Interviewer: The target is a CarD-like/TRCF domain from Clostridia, with this sequence: MFNVGDKIVYPGQGVGIISCIEEREFKGEKQNFYEIDIVNSTMKLKLPASRFENANIRLVSDSEEIDNSLKDIVNYTEEVDNLQKSVKREREENNSKKVKNGTFDDYLSVVCNLTQVKNCGNANSSESQTLNSTRGFVVQEISEVKGMSIEEANEFLDGHLDVFSNNK

The starting minibinder is: GELSEKDLEKLIKAFNSFKSVMDDLKDDDDIDPVEITFDFGDFENAELIELFIEYAKRYIIKVYLKQ

Modelled complex:
Amino acid sequence: MFNVGDKIVYPGQGVGIISCIEEREFKGEKQNFYEIDIVNSTMKLKLPASRFENANIRLVSDSEEIDNSLKDIVNYTEEVDNLQKSVKREREENNSKKVKNGTFDDYLSVVCNLTQVKNCGNANSSESQTLNSTRGFVVQEISEVKGMSIEEANEFLDGHLDVFSNNK
Amino acid sequence: GELSEKDLEKLIKAFNSFKSVMDDLKDDDDIDPVEITFDFGDFENAELIELFIEYAKRYIIKVYLKQ
């Protein structure tokens, strides 16, 4: 159950704020419709409550959850040979599923994987775009939860991603 | 019209976001009404916005443009 003012994550879209809740009748049944303002987006959504589960909409992580996930970021380290040999189609499919499932750890896993792929020179244009958008989602969530600017949240994330910068 | 890089990025982002929402809805059998409102702000090419909105309406009936 969500309330007006709640900060949520709509996986694949980013952080949103519930701006309005309306009770509506549809086919003889009453249900809540939620108006979601997606942060830094042209798009505002109005969805029935029944679609929240299908979209994997969640509250933003708390600050401690974010810190714990980032503390263990080294666990996403992959071997260079595996990064170079991985099939791009399979990698894209796996990362797309994670973005759709959309937990903070899912987003972080995608960012870590594609940062390492890029560092070894194996990222194509589509993967660079996915990395940039998924980094954006992680940065947005950090910014909203910890009360820092987007610039500060980027630096915070990059400080943790530095474990991958010394590959080779 | 004419399209700046800033306006092009807005349009591409709007298209990708809309497509992502359509993919979420496509797996549901239903029915429940979804409304989408787009606000492009100071976008210069009104004709492209209108074309985008016409495109979006082919997939979701309740698509609106903030004026």

Designer: All structures and outcomes here come from a prediction model, so real binding may differ.

Interviewer: Does Val21Met in the binder's first helix improve binding, or is it a liability?

Designer: It's predicted to improve binding, and becomes the best design so far. Valine touches the target's Gln13, Met43 and Leu45. Methionine keeps Leu45 and trades the others for Tyr10, so its longer reach may suit this hydrophobic patch. The binder's Asp24 also gains a salt bridge to the target's Arg51.

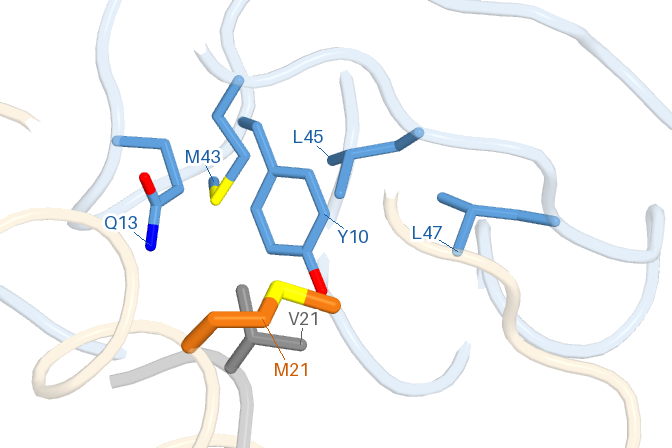
Val21Met near the target's Tyr10, Gln13, Met43 and Leu45, with the old side chain gray, the new one orange and target residues blue. These views use one predicted model apiece and draw its polar contacts as dashes; the text counts only contacts that most of the models share.

Interviewer: With Met21 in place, say whether Ser17Arg raises binding.

Designer: It doesn't; predicted binding falls. Both residues hydrogen-bond with the target's Gln13 and touch Met43. Arginine adds Ser41, but the binder's Phe38 loses the target's Thr42, hinting that the extra bulk disturbs nearby packing.

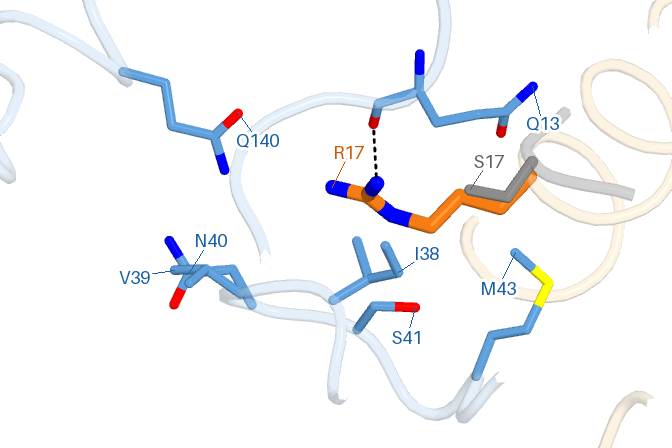
Ser17Arg with the target's Gln13, Ser41 and Met43.

Interviewer: Should I expect Phe38Tyr to leave binding intact, or change it?

Designer: Expect a large change for the worse. This strand phenylalanine rests against the target's Thr42 and Met43. The added hydroxyl may be hard to accommodate, but the mutant's placement is too uncertain to tell.

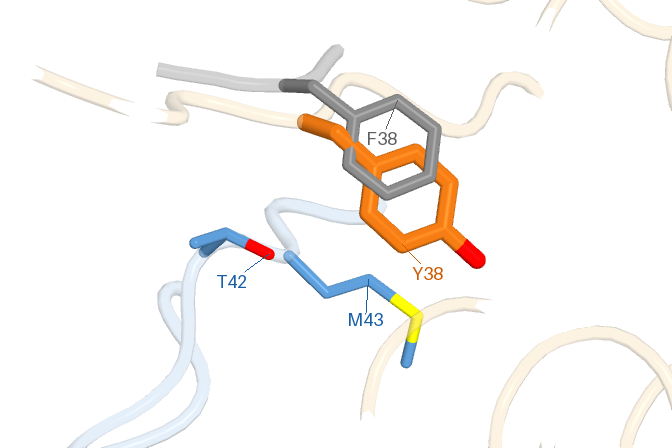
Phe38Tyr with the target's Thr42 and Met43.

Interviewer: With Glu35Asp, does the binder become less sticky toward the target?

Designer: Yes, much less in the model. Both residues pair their backbone with the target's Lys46, but only glutamate forms a salt bridge to its Arg24. Aspartate has the same charge and is probably too short.

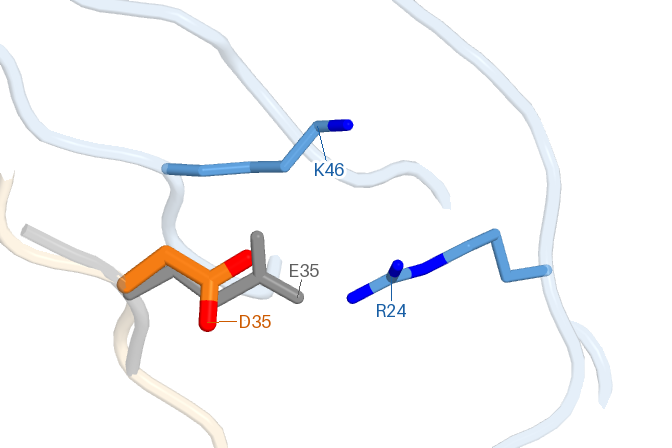
Glu35Asp with the target's Arg24 and Lys46.

Interviewer: Is Pro33Lys a help or a liability?

Designer: A predicted help, making this the best design so far. In the loop before the binder's strand, lysine keeps proline's contacts with the target's Phe26, Phe33 and Pro48, and adds packing and a hydrogen bond with Gln31. The binder's Asp30 also gains a hydrogen bond to the target's Ser50. A longer side chain or freer backbone may help the loop settle.

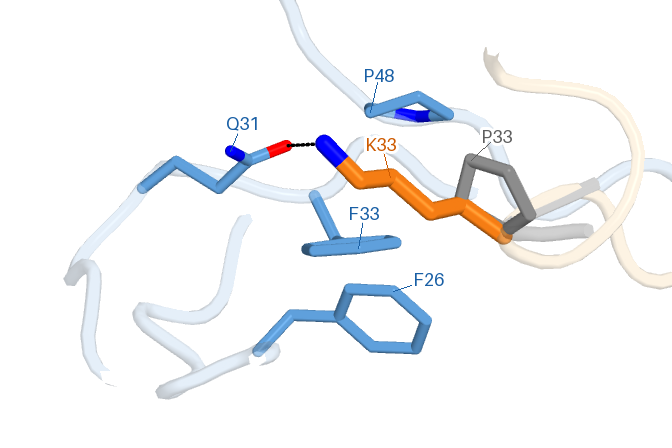
Pro33Lys with the target's Phe26, Gln31, Phe33 and Pro48.

Interviewer: Keeping Met21 and Lys33, does Asn16Lys raise binding?

Designer: It doesn't; computed binding is essentially flat. Neither residue at this first-helix position holds a lasting contact with the target, so the new charge apparently has no partner.

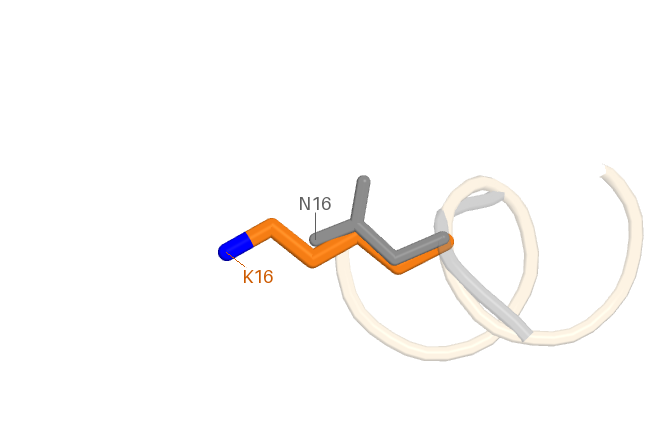
Asn16Lys, with no target residue near enough to show.

Interviewer: Would Leu25Ile leave binding intact, or change it?

Designer: It's expected to leave it intact. At the end of the first helix, both residues lean on the target's Arg51, which seems to accept either hydrocarbon shape.

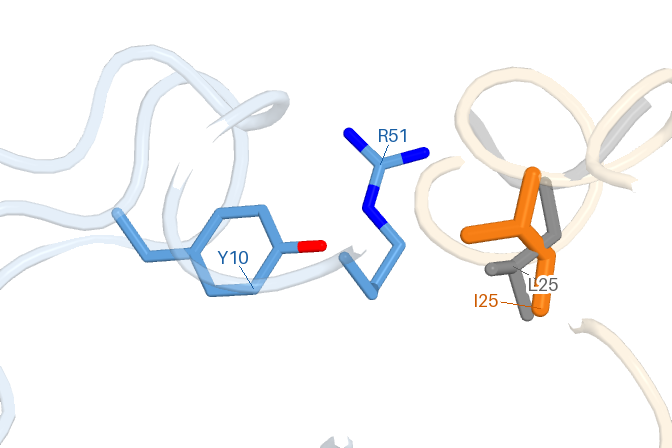
Leu25Ile with the target's Tyr10 and Arg51.

Interviewer: Does Lys66Glu make the binder less sticky?

Designer: Yes, far less, according to the prediction. The lysine in the binder's tail lies near the target's Lys44, so reversing its charge might seem helpful, but glutamate finds no stable partner. The binder's Ser17 also loses its backbone hydrogen bond to the target's Gln13. These changes don't readily explain so large a drop.

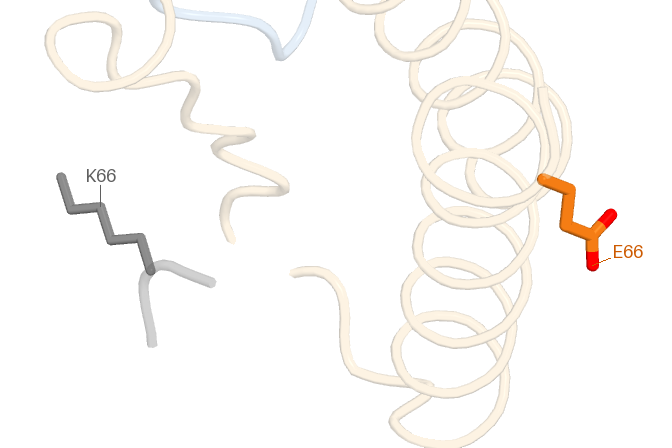
Lys66Glu, with the old binder overlaid on the new pose and no target residue near enough to show.

Interviewer: Is Val34Ile an improvement or a liability?

Designer: Neither; it's neutral in the model. Just before the binder's strand, valine touches the target's Leu47. Isoleucine keeps that contact and reaches Arg51 too, without evident benefit.

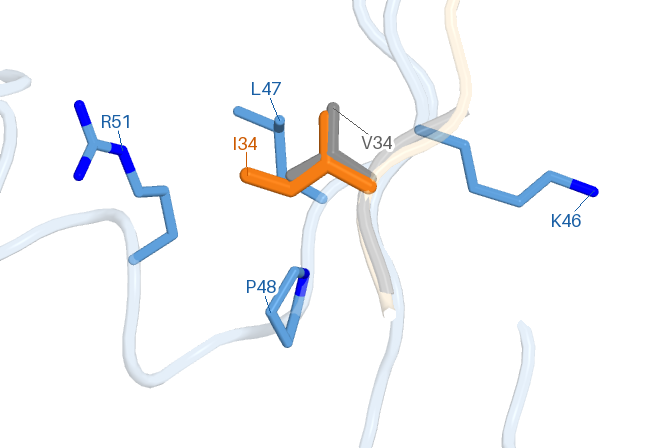
Val34Ile with the target's Leu47 and Arg51.

Interviewer: Say whether Ala46Lys raises binding.

Designer: It doesn't; the prediction hardly moves. This position is in the binder's second helix, and neither residue steadily engages the target.

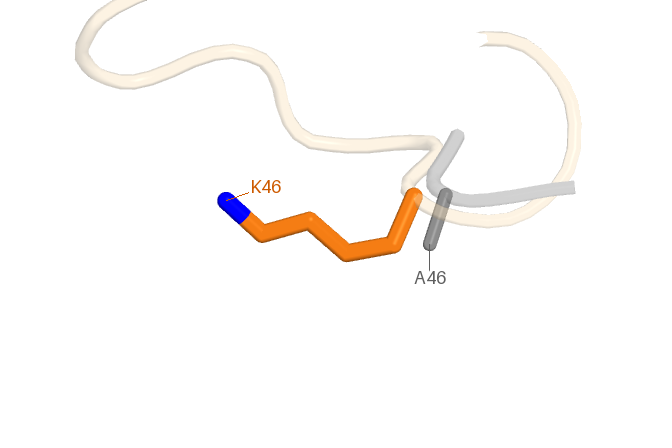
Ala46Lys, with no target residue near enough to show.

Interviewer: Should I expect Lys33Met to change binding?

Designer: Expect it to stay about the same. Methionine keeps the target's Phe26, Phe33 and Pro48 but loses Gln31, while the binder's Asp30 trades the target's Ser50 for a salt bridge with Arg51. That suggests the Gln31 hydrogen bond is dispensable, and a long, flexible side chain is enough. Lysine stays.

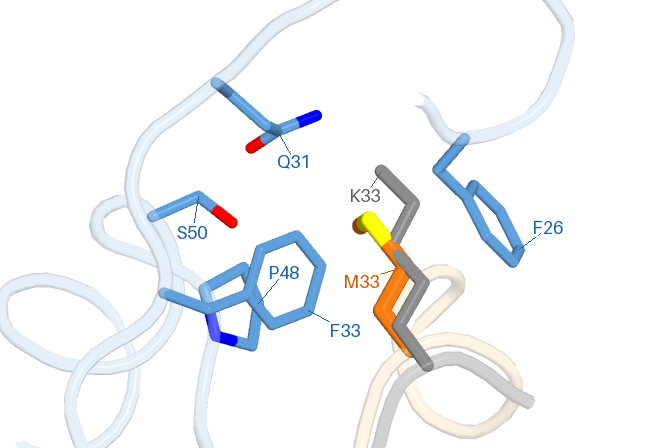
Lys33Met with the target's Phe26, Gln31, Phe33 and Pro48.

Interviewer: With Ala14Glu, is the binder less sticky?

Designer: Yes, it's predicted to be. This first-helix alanine only grazes the target's Thr42, whereas glutamate packs and hydrogen-bonds with Ser41 and Thr42. However, the binder's Ser17 loses the target's Met43, and its Ser20 loses a hydrogen bond to Gln13. The new contacts may come at the cost of how the helix sits.

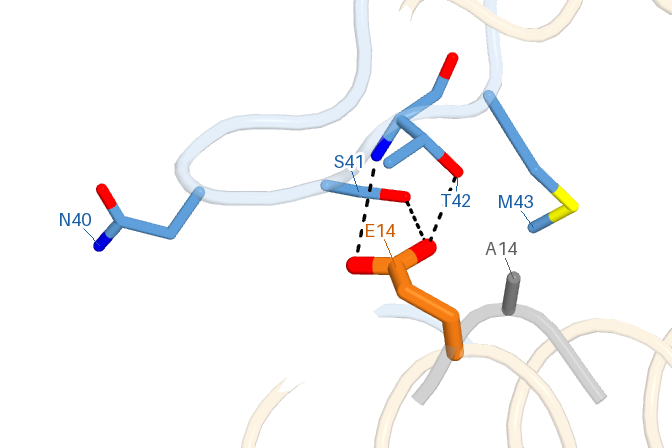
Ala14Glu with the target's Ser41, Thr42 and Met43.

Interviewer: Does Lys62His improve binding, or harm it?

Designer: Neither, in the prediction. Near the binder's C-terminus, lysine just brushes the target's Phe26 and histidine makes no lasting contact, so there seems little to lose.

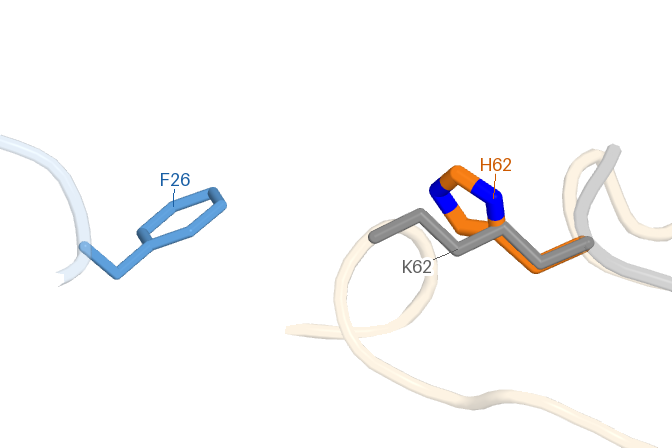
Lys62His with the target's Phe26.

Interviewer: Does Phe38Leu raise binding?

Designer: No, it lowers modelled binding, though less severely than tyrosine. Leucine scarcely reaches the target's Thr42 and Met43, where phenylalanine sits snugly. The binder's Ala14 and Phe18 pick up contacts there, evidently without compensating. The site appears to favor a full, nonpolar ring.

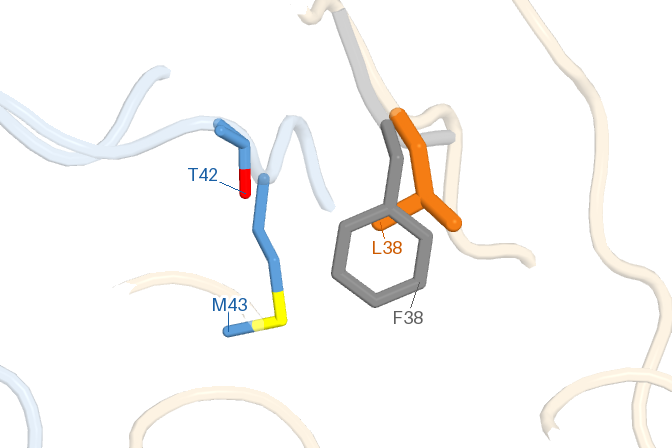
Phe38Leu with the target's Thr42 and Met43.

Interviewer: Should Lys66Tyr leave binding intact, or change it?

Designer: The model leaves it intact. Tyrosine removes the positive charge near the target's Lys44 and makes no steady contact. So that repulsion probably costs little, and losing lysine is unlikely to explain the glutamate result by itself.

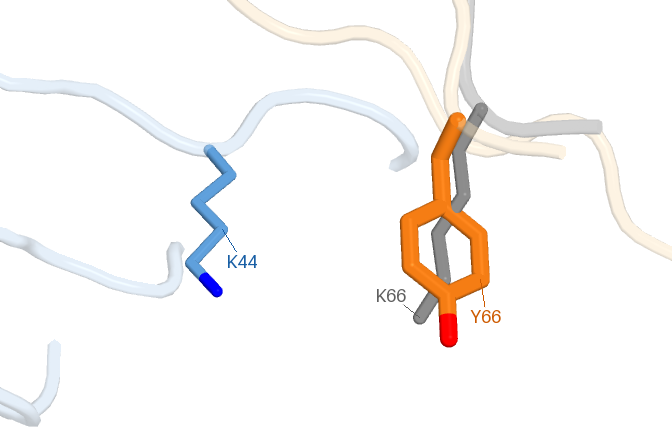
Lys66Tyr with the target's Lys44.

Interviewer: Does the Phe40Tyr mutant become less sticky?

Designer: Yes, predicted binding drops sharply. In the loop after the binder's strand, phenylalanine lies against the target's Thr42, and tyrosine loses that contact. The binder's Ser17 also loses its backbone hydrogen bond to the target's Gln13, though other contacts appear. The polar hydroxyl may prevent the ring from sitting in its old place.

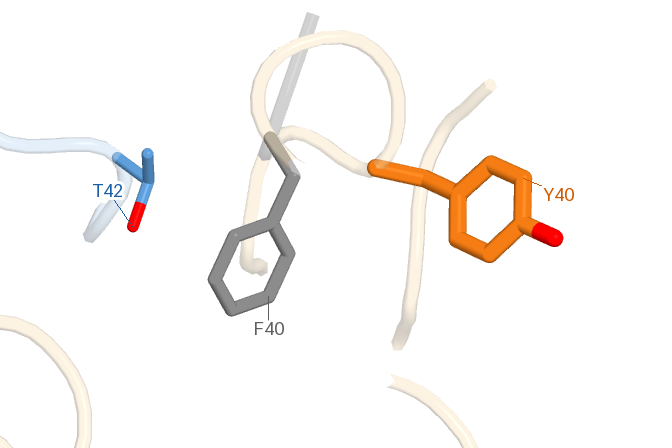
Phe40Tyr with the target's Thr42.

Interviewer: Does Leu25Pro improve binding, or is it a liability?

Designer: It's a predicted liability. Proline retains little of leucine's contact with the target's Arg51, and the binder's Lys33 loses the target's Phe26. Lacking a backbone amide hydrogen, proline may distort the helix end and shift the following loop.

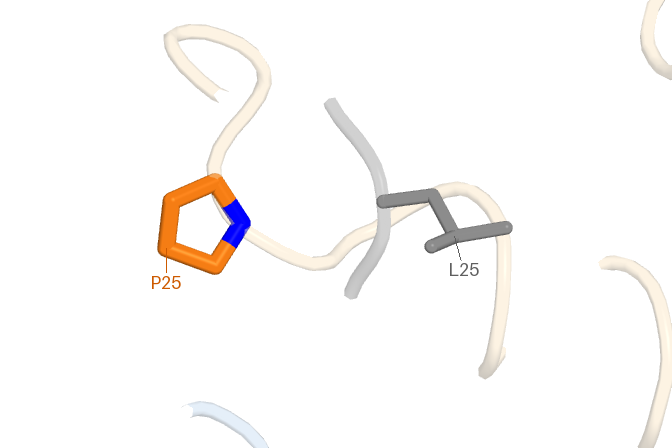
Leu25Pro, with the old binder overlaid on the new pose and no target residue near enough to show.

Interviewer: Which design is best overall?

Designer: The one carrying Val21Met and Pro33Lys. It's predicted to bind far better than the start, with a confidently modelled interface: GELSEKDLEKLIKAFNSFKSMMDDLKDDDDIDKVEITFDFGDFENAELIELFIEYAKRYIIKVYLKQ

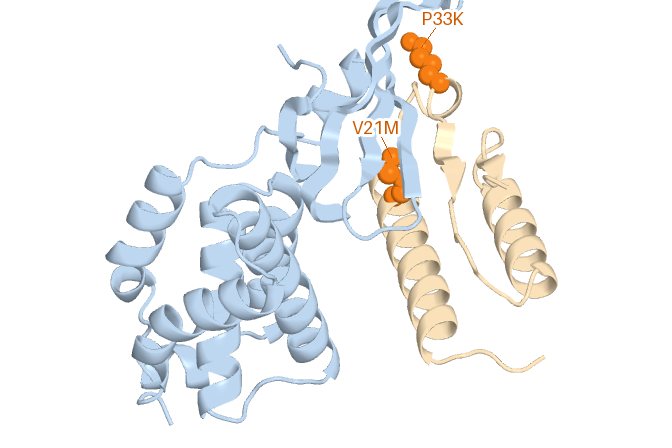
The final complex, with the target pale blue, the binder pale orange and the swapped side chains Met21 and Lys33 as orange spheres.

Interviewer: What does this target want from a binder?

Designer: The predictions favor a strand whose backbone at binder positions 35, 37 and 39 pairs with the target's Lys46, Lys44 and Thr42. Along it, they favor glutamate at 35 to reach the target's Arg24, and phenylalanine at 38 and 40 against Thr42. The binder's Ile36, never swapped, covers the target's Met43 and Leu45.

In the first helix, they favor methionine at 21 against the target's Tyr10 and Leu45, small residues at 14 and 17, and leucine or isoleucine at 25. The binder's Asp24 and Asp28, also never swapped, form salt bridges with the target's Arg51. In the loop, lysine or methionine at 33 suits the target's Phe26, Phe33 and Pro48, and valine or isoleucine at 34 suits Leu47.

Binder positions 16, 46 and 62 tolerate the swaps tried. The predictions argue against tyrosine at 38 or 40, leucine at 38, aspartate at 35, arginine at 17, proline at 25, and glutamate at 14 or 66. They favor preserving the fit of helix and strand over simply adding contacts.